User: A cysteine in a helix, close to a strand, marks this site on an isochorismatase family protein from Bacteroidota.

The target is: MHKSVAPTGPEKVITKNNPNSFRETELMDYLKENNISNLVITGMMTDVCVAATTRAAMDLGFENTIISDAVTTRNRELHGKSLPANRVTETYLAGLNVLGGLYSKVESTEDFLK

The starting minibinder is: DDEDEESAYELFAKLFGEENGVYIFRKKKGVKIIKLLRAIAQGEADEEEAEEEFEEILRADDDDDDDGFAVIIDLF

Backbone model:
């Protein structure tokens, strides 16, 4: 048996088995223990993990900002229709930003860092 | 020489080893990670340079403890 030993790196890495990073993980406990209430979300895939975790975080009382130009996904296909990755990303981000940003603010890197 | 969002996906996966996980950074490292991921997502990053920059960010000190704020890199 071998443990992975990260030299220096992120403050925390949490292994998960679901797109929702809160489901069956220590993520909620970790964030609460460290008094973290504002999440800046990036990564992949925009329409899978980013979307699922963002919605779950709002339901759990966190405030979210997704960095719109630091997320990515893959091309999708459904019923023979091809959906390019950039269209998937913009559509999901628009949907995550509805209701006045209830689920999440959506900001570019430039705007976030101002 | 961007043009393929699937190339950005592959490089994200390569940097994080395709492990299903969530990576949490505090503000200083988080800002650096955001800038790197943006460059990759926009097709502006050379793969070798991105890998080197990623390793450099991981080795940096992060002393930003008390802001109630974390950068979440969500991978699945």
């Amino acid at each position: 048996m071998h443990k992975s030993v990260a030299p220096t790196g992120p403050e925390k890495v949490i292994t998960k088995n679901n797109p929702n990073s809160f489901r069956e993980t220590e993520l909620m406990d970790y964030l609460k223990e460290n008094n973290i209430s504002n999440l800046v979300i990036t990564g992949m895939m925009t329409d899978v993990c980013v979307a699922a975790t963002t919605r779950a975080a709002m339901d759990l009382g966190f405030e979210n900002t997704i960095i719109s130009d630091a997320v990515t996904t893959r091309n999708r296909e459904l019923h023979g229709k091809s959906l390019p990755a950039n269209r998937v990303t913009e559509t999901y981000l628009a949907g995550l930003n509805v209701l006045g940003g209830l689920y999440s603010k959506v900001e570019s890197t430039e705007d976030f860092l101002k | 020489d961007d043009e393929d969002e699937e190339s950005a996906y592959e490089l994200f996966a390569k940097l994080f080893g395709e492990e299903n996980g969530v990576y949490i950074f505090r503000k200083k490292k988080g800002v650096k990670i955001i800038k790197l991921l943006r460059a990759i997502a926009q097709g502006e990053a050379d793969e070798e340079e991105a890998e080197e920059e990623f390793e450099e960010i991981l080795r940096a000190d992060d002393d930003d403890d008390d802001d109630g704020f974390a950068v979440i890199i969500d991978l699945f």

How do they meet?

Advisor: Binder strands pair with the target's backbone around Ile14 and from Asn38 to Met44, ending near that cysteine, Cys49, while binder helices lie alongside. Every structure here is predicted, and every outcome is computed from those models rather than measured. Each variant is compared with the parent, the best design so far.

User: Binder Glu5 hydrogen-bonds to target Thr72, Thr73, Asn86 and Thr89, and Leu37 rests on target Thr42. Are glutamate 5 to glutamine and leucine 37 to valine beneficial?

Advisor: Yes, they are predicted to help, and this variant becomes the parent. Gln5 bonds to Thr72 and touches Ala85, while Val37 reaches both Thr42 and Ala70. The shorter side chain may seat its helix better, but neither edit can be credited alone.

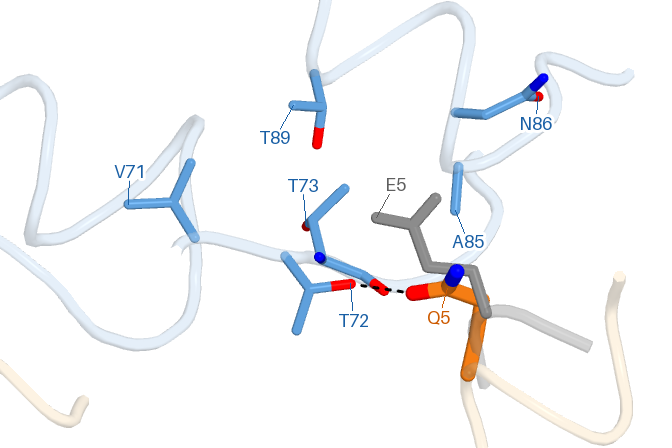
Glutamate 5 to glutamine near Thr72 and Ala85, with the old side chain gray, the new one orange and target residues blue. Dashes in these pictures mark polar contacts in a single prediction; the discussion ignores those that don't recur across predictions.

User: Binder Phe25 starts out against target Pro10, and Ile34 against Ile67, Thr109 and Phe112. What do phenylalanine 25 to methionine and isoleucine 34 to leucine do to complex formation?

Advisor: It is predicted to be about unaffected, so the parent stays. Met25 touches Glu11, and Leu34 keeps only Phe112. New contacts from binder Ile24 and Arg26 may offset the losses.

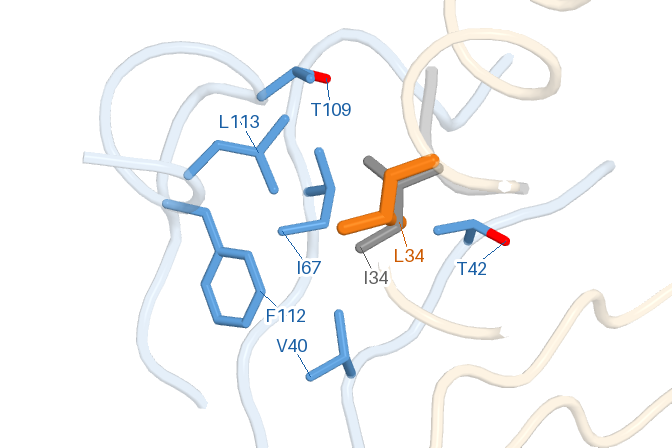
Isoleucine 34 to leucine beside target Ile67, Thr109 and Phe112.

User: Binder Ile24 lies on target Lys12 and Tyr30. Asp74 forms a salt bridge with target Lys16 and hydrogen bonds with Ser21 and Thr53. How does a variant with isoleucine 24 to glutamate and aspartate 74 to isoleucine compare?

Advisor: It probably underperforms the parent. Glu24 adds a hydrogen bond to Tyr30, and Ile74 nestles among Ile41, Cys49, Val50 and Thr53. A hydrocarbon cannot satisfy the aspartate's polar partners, which may explain the decline.

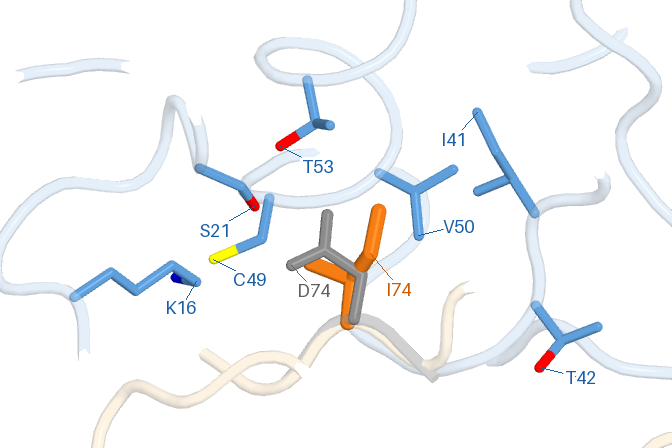
Aspartate 74 to isoleucine among target Lys16, Ser21, Cys49 and Thr53.

User: Binder Lys29 grazes target Gly9, and Ile73 grazes Thr42 and Gly43. Do lysine 29 to arginine and isoleucine 73 to valine aid engagement?

Advisor: Yes, the prediction improves, and both edits are carried forward. Arg29 only brushes Gly9, Pro10 and Glu11, and Val73 remains as peripheral as its predecessor. These contacts do not explain the gain.

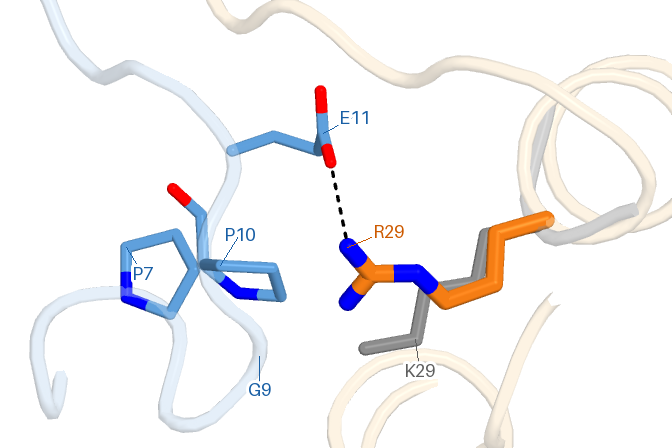
Lysine 29 to arginine near target Gly9, Pro10 and Glu11.

User: Binder Asp2 hydrogen-bonds to target Asn75, while Arg38 pairs with target Asp69 and touches Ala70 and Thr109. How do aspartate 2 to asparagine and arginine 38 to alanine affect complex formation?

Advisor: The prediction hardly moves, and the parent stays. Asn2 loses the hydrogen bond, and Ala38 still touches Asp69 and Ala70 without a salt bridge. Both polar links appear dispensable, perhaps because water competes well for such groups.

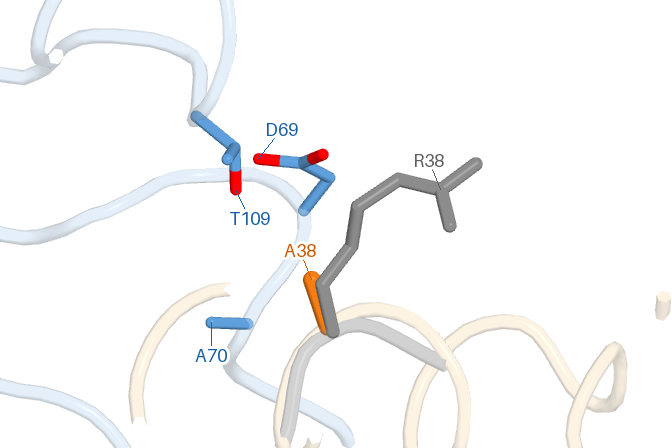
Arginine 38 to alanine beside target Asp69, Ala70 and Thr109.

User: Binder Ala41 sits on target Ala70 and Thr72, and Ile72 touches target Ile41 within the paired strands. How do alanine 41 to valine and isoleucine 72 to leucine fare?

Advisor: They probably match the parent and are not kept. Val41 adds target Val71. Leu72 loses Ile41 but holds its backbone bonds to Val40 and Thr42, which may matter more than side-chain shape.

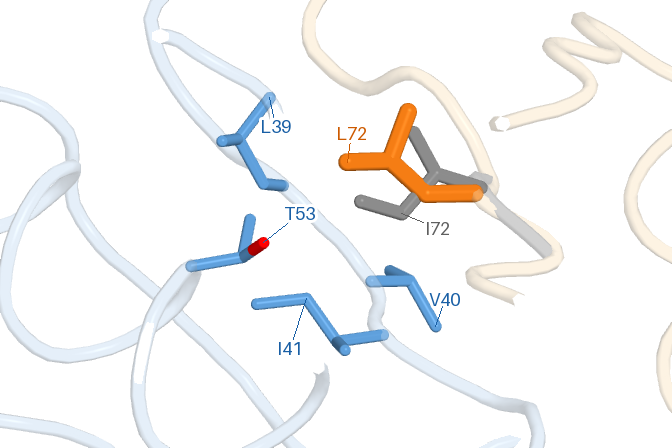
Isoleucine 72 to leucine near target Leu39, Val40 and Ile41.

User: Binder Ala13 has no lasting target contact, and Tyr23 leans on target Val13. Are alanine 13 to arginine and tyrosine 23 to arginine beneficial?

Advisor: No, they are predicted to be inconsequential, leaving the parent in place. Arg13 finds no steady partner. Arg23 keeps Val13 and gains a salt bridge with Glu11, which may simply replace what the ring offers.

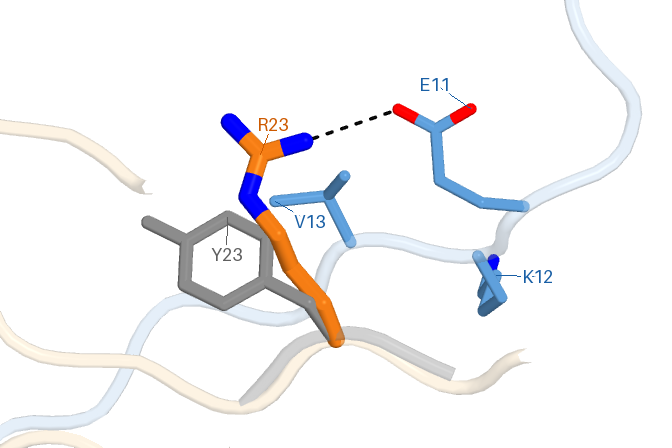
Tyrosine 23 to arginine beside target Glu11 and Val13.

User: Binder Phe16 makes no steady contact with the target, and Ile24 rests on target Lys12 and Tyr30. What follows from phenylalanine 16 to histidine and isoleucine 24 to phenylalanine?

Advisor: Complex formation is predicted to be strongly disfavoured. His16 stays off the target, while Phe24 touches Tyr30 and Leu31. Binder Arg29 comes close to the like-charged Lys12, and binder Asn20 loses its backbone bond to Lys16. The bulkier ring may disturb strand pairing, though the histidine could contribute.

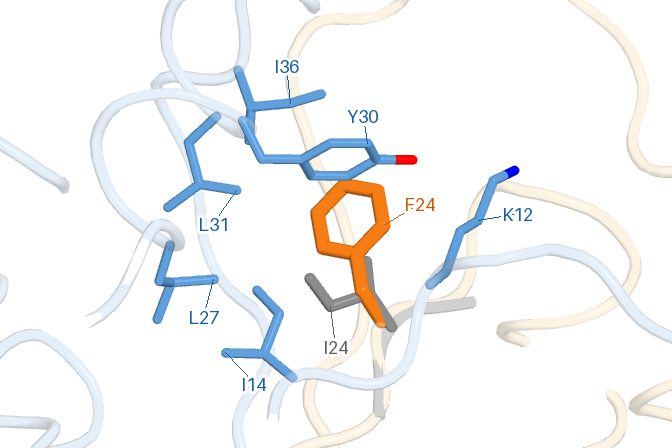
Isoleucine 24 to phenylalanine among target Lys12, Tyr30 and Leu31.

User: Binder Ala8 just skims target Thr72. How does alanine 8 to glutamine compare when joined by phenylalanine 16 to asparagine, at that noncontacting position?

Advisor: It probably falls far below the parent. No reliable binding arrangement emerges, so new contacts cannot be described. Phe16 may support the binder's own fold, or glutamine may need more room than alanine leaves.

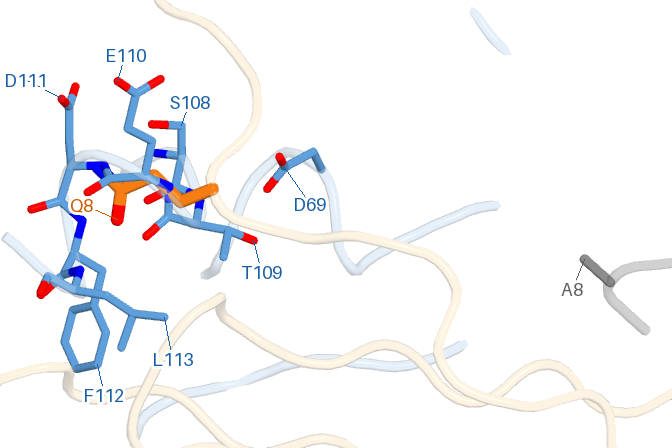
Alanine 8 to glutamine, with the variant overlaid on the parent's pose and target Asp69, Thr109 and Phe112 drawn.

User: Binder Leu58 makes a backbone bond with target Gly9, and Asp74 holds Lys16, Ser21 and Thr53. Do leucine 58 to phenylalanine and aspartate 74 to glycine help?

Advisor: No, they are predicted to be detrimental. Phe58 moves onto target Lys12 and Val13. Gly74 retains only backbone bonds to Thr42 and Met44, again suggesting that the aspartate's side chain matters.

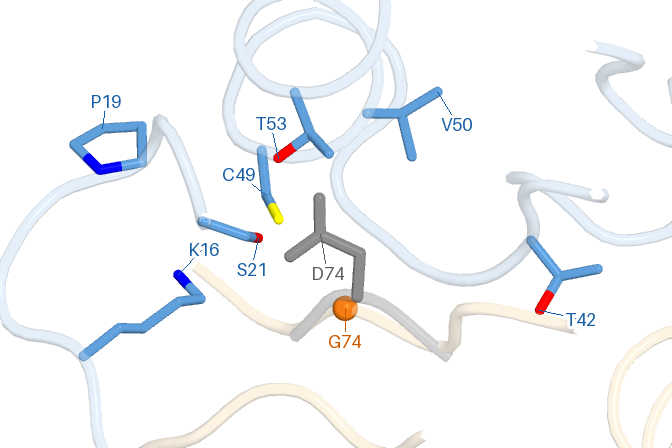
Aspartate 74 to glycine near target Lys16, Ser21 and Thr53.

User: With binder Ala41 on target Ala70 and Thr72, and Asp74 in that polar network, what is expected of alanine 41 to histidine and aspartate 74 to asparagine?

Advisor: Complex formation is predicted to be disfavoured. His41 adds Val71 and bonds to the backbone of Gly43. Asn74 keeps the Ser21 and Thr53 hydrogen bonds but loses the Lys16 salt bridge. All three replacements of Asp74 remove its charge, making that a plausible cause, although each comes with another edit.

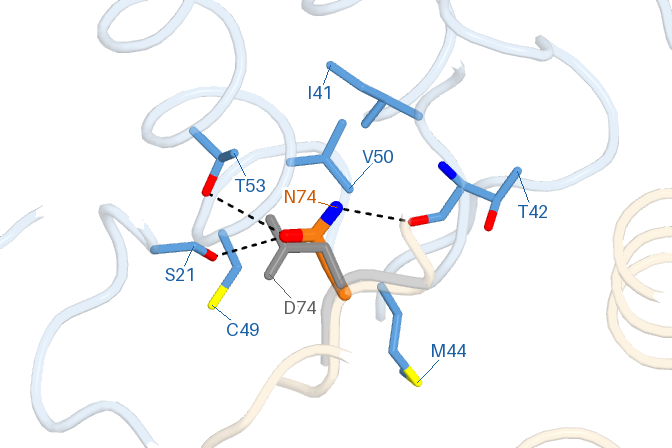
Aspartate 74 to asparagine among target Ser21, Thr42 and Thr53.

User: Binder Gln5 now hydrogen-bonds to target Asn75 and touches Ala85, while Val73 grazes Thr42 and Gly43. How do glutamine 5 to leucine and valine 73 to glutamine compare?

Advisor: They probably underperform the parent by a wide margin, and the modelled placement is too uncertain to read. Leucine cannot make the side-chain hydrogen bonds, and glutamine may destabilize a strand that suits branched hydrophobic residues. Either could be responsible.

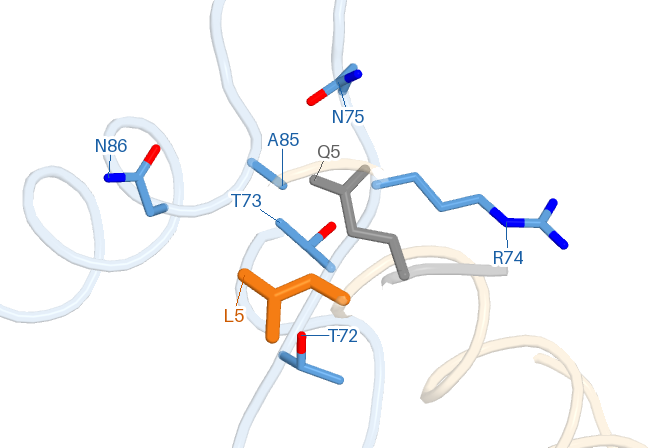
Glutamine 5 to leucine near target Asn75 and Ala85, with the variant overlaid on the parent's pose.

User: Binder Glu6 forms a salt bridge with target Arg74, and Phe16 has no regular target partner. Are glutamate 6 to glutamine and phenylalanine 16 to histidine beneficial?

Advisor: No, the predicted effect is detrimental. Neither new residue holds a steady target contact. The lost charge pair, weaker packing within the binder, or both may account for it.

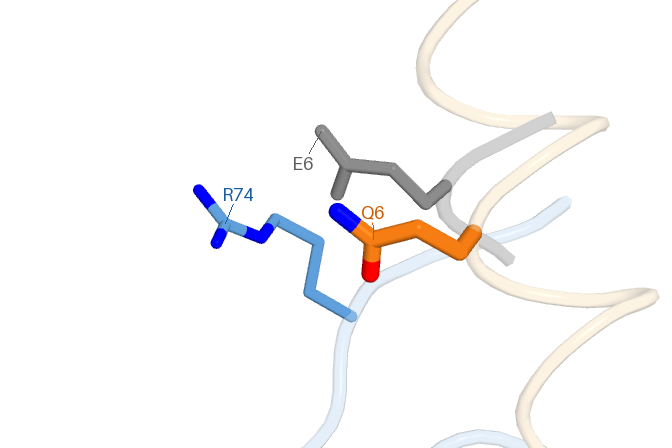
Glutamate 6 to glutamine beside target Arg74.

User: Binder Arg26 lies against target Glu11 and Ile36. What does arginine 26 to valine do to complex formation, together with phenylalanine 16 to serine away from the contacts?

Advisor: It is predicted to be disfavoured. Val26 makes only a backbone bond to Glu11, and Ser16 has no steady partner. Every variant replacing Phe16 fares worse, consistent with a structural role, though none isolates it.

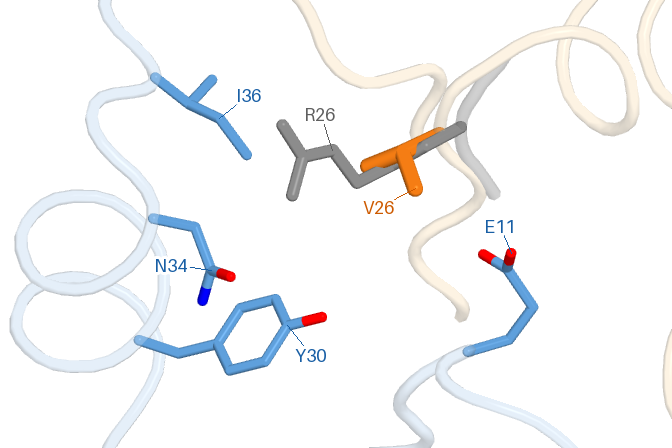
Arginine 26 to valine near target Glu11 and Ile36.

User: Binder Asp2 bonds to target Asn75, and binder Ala70 touches Ile36 while pairing with Asn38 and Val40. How do aspartate 2 to glutamate and alanine 70 to glycine fare?

Advisor: They probably match the parent, which stays. Glu2 only brushes Asn75. Gly70 loses Ile36 but keeps its backbone pairing, apparently the more useful contribution here.

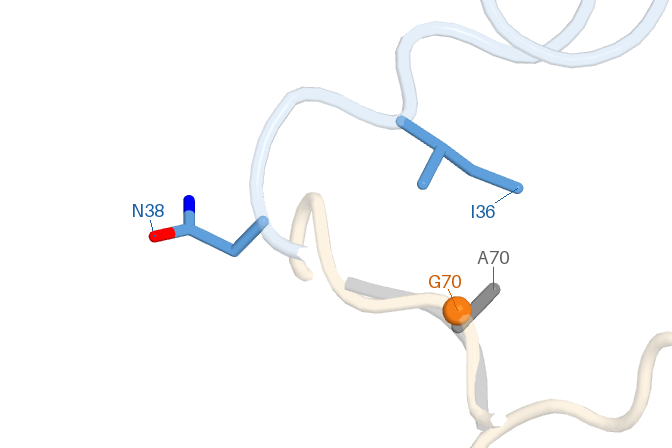
Alanine 70 to glycine beside target Ile36 and Asn38.

User: Binder Glu6 pairs with target Arg74, and Ala41 rests on target Ala70 and Thr72. Do glutamate 6 to glutamine and alanine 41 to leucine aid engagement?

Advisor: No, they are predicted to hinder it. Gln6 makes a hydrogen bond to Arg74 in place of the salt bridge, and Leu41 adds Val71. Both variants with Gln6 decline, suggesting that the charge helps. Position 41 may also have limited room: the valine variant holds level, whereas those with histidine or leucine do not.

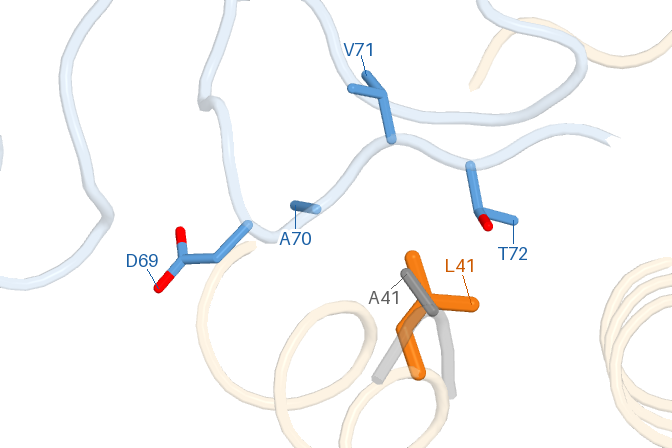
Alanine 41 to leucine against target Ala70, Val71 and Thr72.

User: Which design is best overall, and what does this target want?

Advisor: The best carries glutamate 5 to glutamine, leucine 37 to valine, lysine 29 to arginine and isoleucine 73 to valine. Its interface is confidently modelled and predicted to be far better than the starting one.

Its sequence is: DDEDQESAYELFAKLFGEENGVYIFRKKRGVKIIKLVRAIAQGEADEEEAEEEFEEILRADDDDDDDGFAVIVDLF

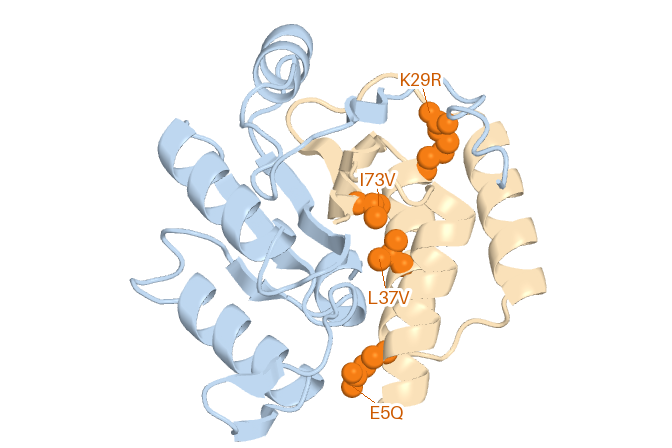
The final complex, with the target pale blue, the binder pale orange and side chains that differ from the start as orange spheres.

The predictions favor backbone pairing through binder positions 20 to 24 and 70 to 76, supported by two acidic side chains: Asp74 facing target Lys16, Ser21 and Thr53, and Glu6 facing target Arg74. They also favor polar Gln5 near target Asn75, Ile24 against target Tyr30, and compact residues at 37 and 41 against target Ala70. Binder positions 2, 23, 34, 38, 70 and 72 appear to tolerate some side-chain change.

The edits to avoid are those that neutralize Asp74 or Glu6, add much bulk at 24 or 41, make position 73 polar, or replace Phe16 with a polar residue despite its lack of target contacts. Because every variant pairs two edits, these preferences remain inferences.